The epsilon chain of ATP synthase from Gammaproteobacteria poses a problem of mixed chemistry. The site lies largely on β-strands, where methionine, leucine and valine side chains sit among acidic and other polar groups. A binder has to cover the greasy parts without stranding charges away from water or a partner. All structures and outcomes here are computed, with effects on binding predicted from modelled interfaces and never measured.

Target sequence: MAAMTVHLDIVSAEKSIFNGRVSHLQVSGAEGELGIMPGHTPLLTMIKPGMARIIKQNEEEEVFYLSGGMLEVQHSSVSVLADVVMRADEIDEQAALESKKRAEALMAEAGADFNYEAAMVELSKAMAQLRVVETIKKNIAR

Starting binder, an 83-residue minibinder with two helices: DEEEEEEEDEDEDDKEELFRQIKEVVRILRLAARMARAIPDFIEDSGELTEEEEEHYFQMGSLIIKLFVKFIRKLVKLLKKLQ

Predicted starting complex, target first:
């Protein structure tokens, strides 16, 4: 069965990560989770750190970590630009756990010198990476 | 002379890869430029901006500038390898 598709580019500041046709893209938008399908109305919005989930033309699902960024939706194309994009196999789970612990420790400290917003951003990034890892582990276990 | 021929074959493969990388970098730069042009259109449609909206557009611009800087530097590096 042929599904409708739209062209998707996922690009990091380092390289192009994905360029192809998809039937669905899910990302964490500024106001909540966004599901983009072919025919979606034009949109330009910020993306929060989180998991991006795509369904490719061959119906395979692929997941990525996005550090945050921007999403542009046009009639015939969708573009994602992020500072950092990782495929699941690029994620160092132990490093992400350490980053989570560091961010949590910083948030537990009190004082005028502490930047809660920076620590919360780092926590969000670490948790998003861990969610991608957990999603892949679940898919393998089925 | 034998090495010259082998270097020529290696150089041809390297140049094909360089051209492929250059094309990809140019495509990414065109994408970034299109997204950058979209920002003013959304600002005009929004009317008066809140402080939160201004920060979001600033973050978008900053991300696009970061991409331009990194990919332009990459393009220059690739063009130097062609010479």
């Amino acid at each position: 069965m042929a599904a409708m598709t739209v062209h998707l580019d996922i690009v990091s500041a380092e390289k192009s990560i994905f360029n192809g046709r998809v039937s669905h893209l899910q990302v964490s938008g500024a106001e909540g989770e966004l599901g983009i399908m072919p025919g979606h109305t034009p949109l330009l919005t910020m993306i929060k750190p989180g998991m991006a989930r795509i369904i490719k033309q061959n119906e395979e699902e692929e997941v990525f970590y996005l550090s945050g960024g921007m999403l542009e939706v046009q009639h015939s194309s969708v573009s994602v630009l992020a500072d950092v994009v990782m495929r699941a196999d690029e994620i160092d789970e132990q490093a992400a756990l350490e980053s989570k612990k560091r961010a949590e420790a910083l948030m537990a400290e009190a004082g005028a010198d502490f930047n809660y917003e920076a620590a919360m951003v780092e926590l969000s990034k670490a948790m998003a990476q861990l969610r991608v890892v957990e999603t892949i582990k679940k898919n393998i276990a089925r | 002379d034998e090495e010259e021929e082998e270097e020529e074959d290696e150089d041809e493969d390297d140049k094909e890869e360089l051209f492929r990388q250059i094309k990809e970098v140019v495509r990414i730069l065109r994408l970034a430029a299109r997204m950058a042009r979209a920002i003013p259109d959304f600002i005009e449609d929004s009317g008066e901006l809140t402080e939160e909206e201004e920060e979001h557009y600033f973050q978008m611009g900053s991300l696009i500038i970061k991409l331009f800087v990194k990919f332009i530097r990459k393009l220059v590096k690739l063009l130097k390898k062609l010479q």

Each step mutates the current lead, the best design so far, and is compared with it. All mutations are in the binder.

## Step 1: R27Y, M35R, M60I

With R27Y, M35R and M60I, the binder is predicted to grip the target far worse. In the starting design, R27 on helix 1 forms a salt bridge with target D9 and a hydrogen bond to target S16. Binder M35 lies against target M70, E72, S79 and L81, while M60 on helix 2 covers target L44, T45, M46 and M70. The variant cannot be placed reliably, so its contacts are unknown. Losing the salt bridge, putting a charge on a partly greasy surface or introducing a branched side chain could each be responsible.

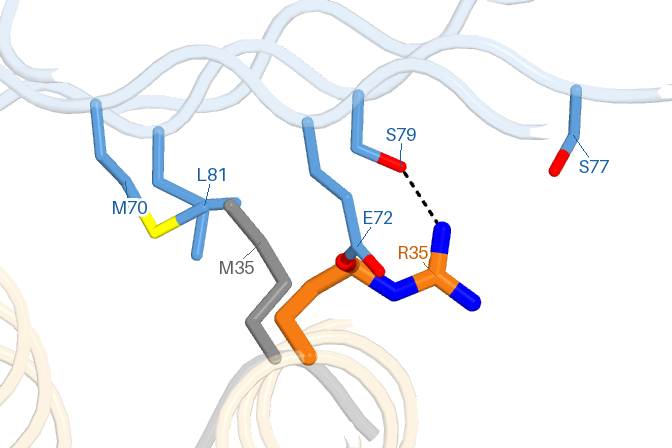
M35R near target M70, E72, S79 and L81, with the old side chain gray, the new one orange and target residues blue. Here and below, any dashes link polar atoms that lie close in one sampled model; the text goes by what most predictions agree on, which may be fewer bonds.

## Step 2: R34Y, A38K, K66Y

The predicted affinity of the R34Y, A38K, K66Y variant decreases. In the lead, R34 pairs with target E72 and hydrogen-bonds to target S79. Binder A38 only grazes target L44 and E72, and K66 has no lasting contact. No dependable binding mode emerges. Tyrosine cannot replace the charge of R34, and lysine may crowd the space around A38, but the effects cannot be separated.

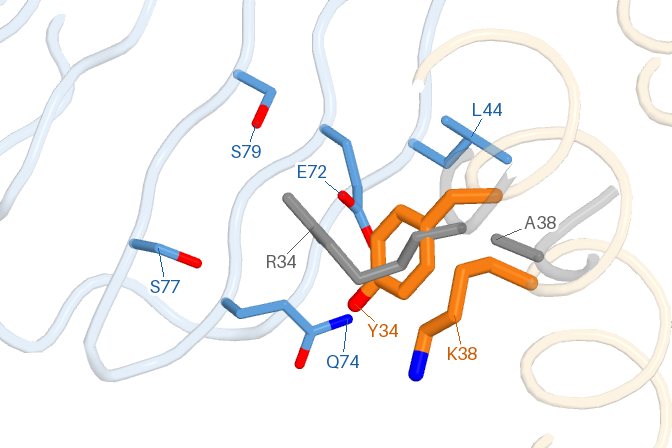
R34Y and A38K beside target L44, E72, Q74 and S79.

## Step 3: K70E

The model says K70E greatly weakens the interface. Binder K70, on helix 2, merely brushes target A13, and the variant's placement is uncertain, so direct contacts do not explain the loss. Electrostatics might: the mutation reverses a charge near an acidic part of the target that includes E14 and D83.

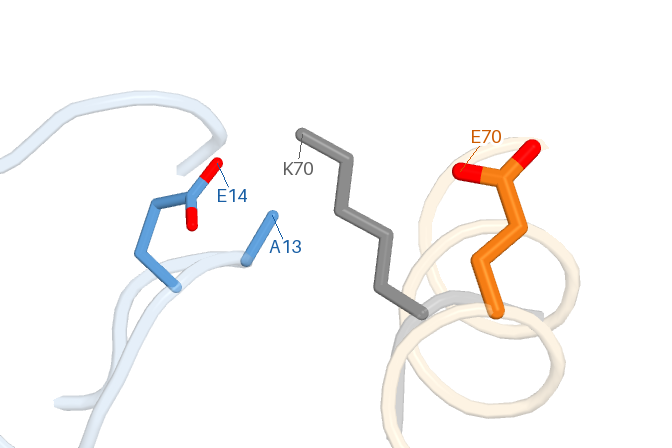
K70E near target A13 and E14, with the variant laid onto the earlier design's pose.

## Step 4: D1S, I64L

The target is predicted to associate more readily with the D1S, I64L variant, which becomes the current lead. Binder position 1 stays out of steady contact, and position 64 on helix 2 rests against target M70 as either isoleucine or leucine. Leucine favors helices more and may fit the methionine better, while D1S removes a negative charge. The unchanged contacts do not reveal which mutation helps.

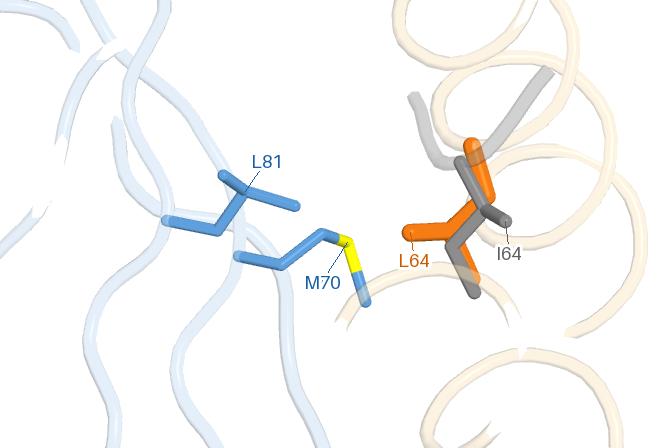
I64L beside target M70 and L81, with the old binder laid onto the new pose.

## Step 5: E24L, F42S

With E24L and F42S, the modelled grip is worse. Binder E24 hydrogen-bonds to the backbone of target S16, which a leucine side chain cannot do, and L24 leans on target K15 instead. At the end of helix 1, F42 covers target P42, L43 and L44, whereas the small, polar S42 makes no lasting contact. Either the lost hydrogen bond or the uncovered nonpolar patch could account for the decline.

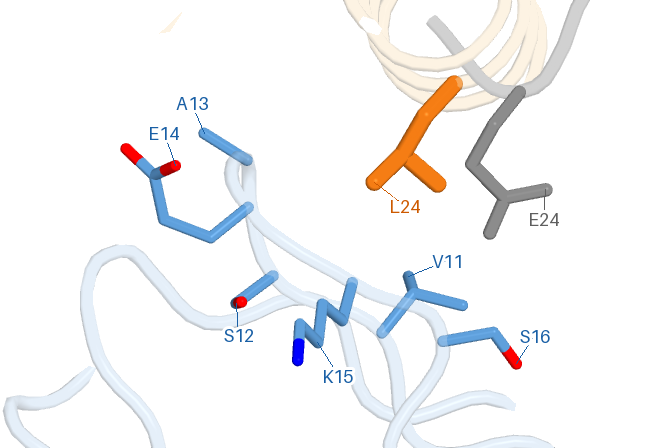
E24L beside the target stretch from V11 to S16.

## Step 6: R27S, M60F

Computed affinity falls sharply for the R27S, M60F variant, and its position on the target is unresolved. Serine is short and uncharged, so it cannot reproduce the salt bridge from R27 to target D9. Phenylalanine keeps position 60 hydrophobic, but a rigid ring may not follow the surface of target L44, T45, M46 and M70 as methionine does. Neither mutation can be singled out.

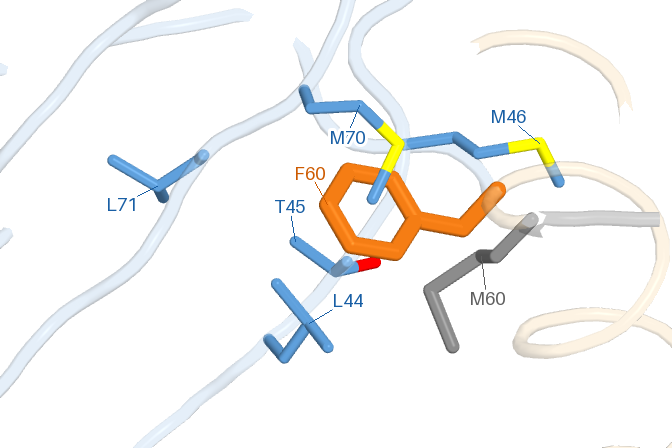
M60F near target L44, T45, M46 and M70, with the variant laid onto the earlier design's pose.

## Step 7: L67Q

According to the model, L67Q weakens the interface. Binder L67, on helix 2, sits against target L81 and D83, while Q67 keeps no steady contact. This mutation stands alone, and the likely reason for its effect is that a polar amide is a poor substitute for leucine against the hydrocarbon side chain of target L81.

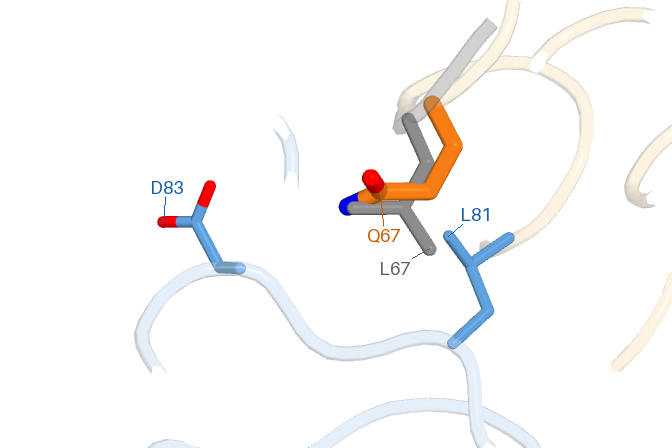
L67Q beside target L81 and D83.

## Step 8: E24Y, M60E, K74E

The E24Y, M60E, K74E variant is expected to associate far less readily than the current lead, and it finds no reliable placement. E24Y removes the carboxylate that bonds to the backbone of target S16. M60E puts a charge where target L44, M46 and M70 offer no countercharge. K74E replaces a lysine that skims target A13 and E14, possibly creating repulsion from the latter. Burying the glutamate at position 60 looks costly, though this step does not isolate it.

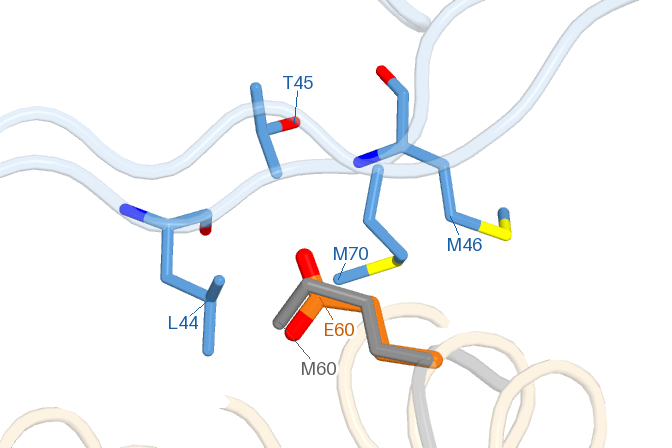
M60E among target L44, T45, M46 and M70.

## Step 9: L31T, M35R

With L31T and M35R, the binder is predicted to hold the target far less well, and its binding mode is uncertain. In the lead, L31 rests on target S79, and M35, one helical turn away, spans target L44, M70, E72, S79 and L81. Arginine might seem a partner for target E72, but much of this surface is nonpolar. Both variants carrying M35R fare badly, which suggests a mismatch, although the shorter, more polar T31 may contribute here.

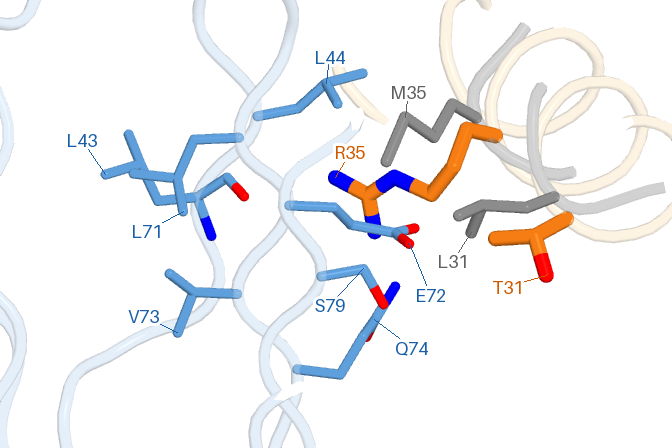
M35R and L31T near target L44, E72 and S79, with the variant laid onto the earlier design's pose.

## Step 10: R27K

The R27K variant's predicted affinity decreases. The salt bridge from binder R27 to target D9 disappears, and K27 only grazes target D9 and N19. Binder F42 also loses contact with target P42. Since the positive charge is retained, the longer reach and forked hydrogen-bonding tip of arginine probably matter. That reading also fits the earlier variants with tyrosine or serine here.

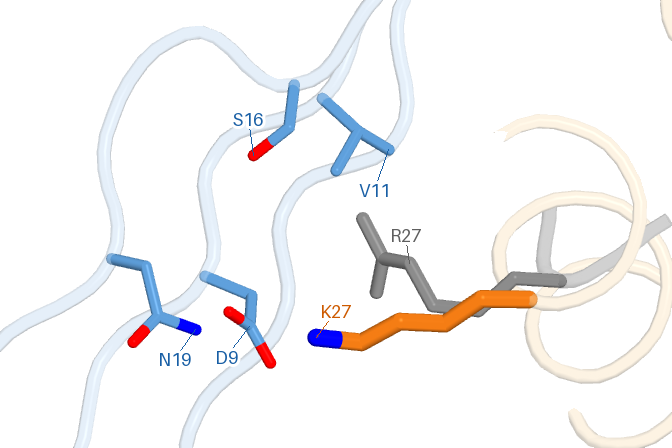
R27K beside target D9, V11, S16 and N19.

## Step 11: I28Q

The model indicates that I28Q weakens the interface. Position 28 on helix 1 touches target V11 before and after, and binder L31 even gains a contact with target L81. The contact pattern alone therefore does not explain the result. A plausible inference is that glutamine gives up favorable interactions with water to sit on a valine, which isoleucine covers at no such cost.

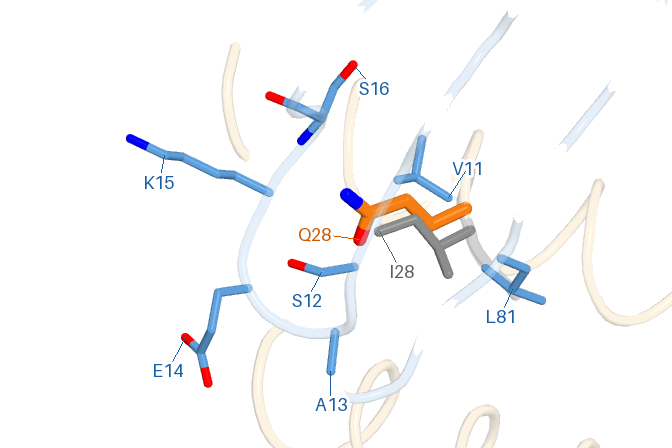
I28Q near target V11, K15, S16 and L81.

## Step 12: E10Q, F42M, K80I

In the predictions, the E10Q, F42M, K80I variant associates more readily with the target and becomes the current lead. Binder positions 10 and 80 have no steady contact before or after. M42 keeps target L44 but gives up target P42 and L43. Elsewhere, binder R34 gains a hydrogen bond to target Q74, and M60 loses touch with target T45. Methionine preserves the nonpolar cover on L44 that serine lacked, and its flexibility may let the helix settle differently, but the gain belongs to the mutations as a set.

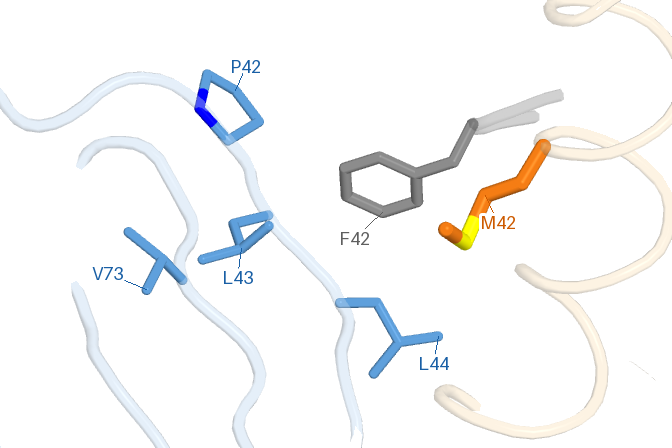
F42M beside target P42, L43, L44 and V73.

## Step 13: Q59T

With Q59T, the computed grip on the target worsens. Glutamine and threonine at this helix 2 position both touch target M46, so no lost contact explains the change. Threonine is shorter and branches at its β-carbon, which may reduce coverage of the methionine and make the helix less stable.

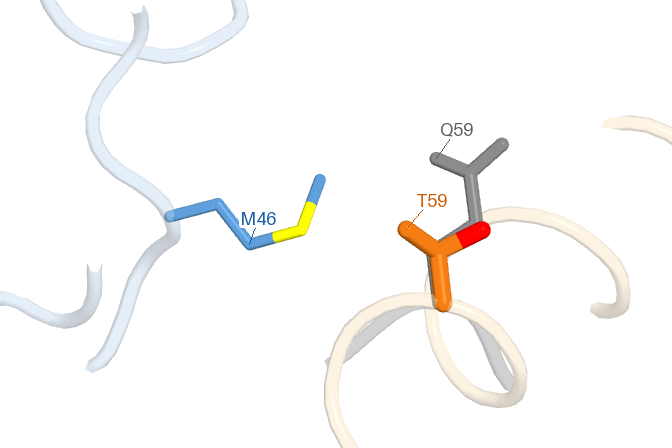
Q59T beside target M46.

## Step 14: E24Q, Q59V

Predicted affinity drops steeply for the E24Q, Q59V variant. In the current lead, E24 only brushes target V11 and S16, and Q24 is similarly distant from target K15 and S16. V59 still touches target M46, but farther along helix 2, L67 loses target D83 and F71 loses target L81. Valine shares threonine's short, branched shape, consistent with that shape being unsuitable at position 59, though E24Q may share the cost.

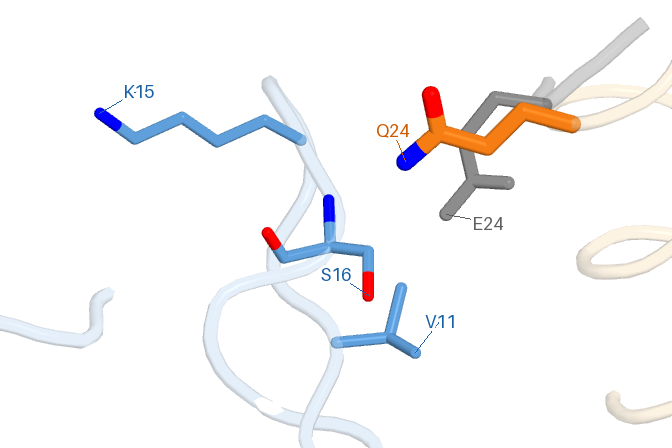
E24Q near target V11, K15 and S16.

## Step 15: F71I

The model says F71I greatly strengthens the interface, making this variant the current lead. Binder F71, on helix 2, contacts target S12, A13 and L81, while the smaller I71 contacts only A13. Meanwhile, binder E24 settles against target K15 and S16 and recovers its hydrogen bond to the S16 backbone. The ring may have been holding the binder away from this loop, so that trimming one side chain improves the fit on the other helix.

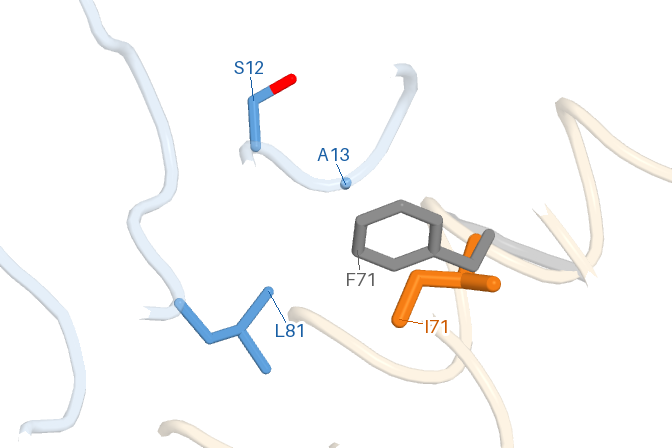
F71I beside target S12, A13 and L81.

## Step 16: L31A, M60E

The L31A, M60E variant is predicted to associate far less readily, with no trustworthy placement on the target. Alanine removes most of the side chain that meets target S79. Glutamate again replaces the methionine covering target L44, T45, M46 and M70, where shedding its water would probably be expensive. Every variant altering M60 fares much worse, but each also carries another mutation.

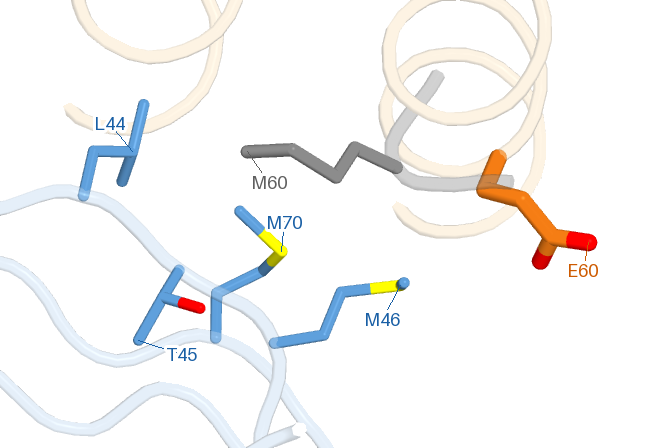
M60E near target L44, T45, M46 and M70, with the variant laid onto the earlier design's pose.

## The final design

The best design is the lead from step 15, carrying D1S, I64L, E10Q, F42M, K80I and F71I. It is predicted to bind far better than the starting design, and its interface is modelled with confidence.

Final sequence: SEEEEEEEDQDEDDKEELFRQIKEVVRILRLAARMARAIPDMIEDSGELTEEEEEHYFQMGSLLIKLFVKIIRKLVKLLIKLQ

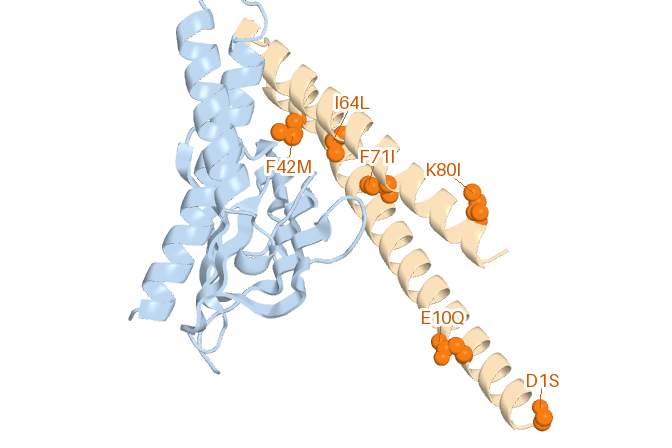
The final complex, with the target pale blue, the binder pale orange and side chains that differ from the start as orange spheres.

## What this target wants

The predictions favor a flexible, nonpolar center over target L44, M46, M70 and L81, supplied by binder M35, M60, L63, L64 and L67, with L31 and M42 alongside. They favor isoleucine at binder position 28 against target V11, glutamine at 59 against target M46, and isoleucine over phenylalanine at 71 beside target A13.

Around this center, the final model pairs binder R27 with target D9, R34 with target E72, and K70 with target D83, a salt bridge absent at the start. Binder E24 bonds to the backbone of target S16, and K74 lies against target E14.

Single mutations argue against lysine at binder position 27, glutamine at 28 or 67, threonine at 59 and glutamate at 70. Combined mutations suggest, less firmly, avoiding charge at 35 or 60 and small side chains at 31 or 42. Overall, the predictions favor nonpolar side chains sized to fit the greasy center, bordered by positive groups that reach the target's acids.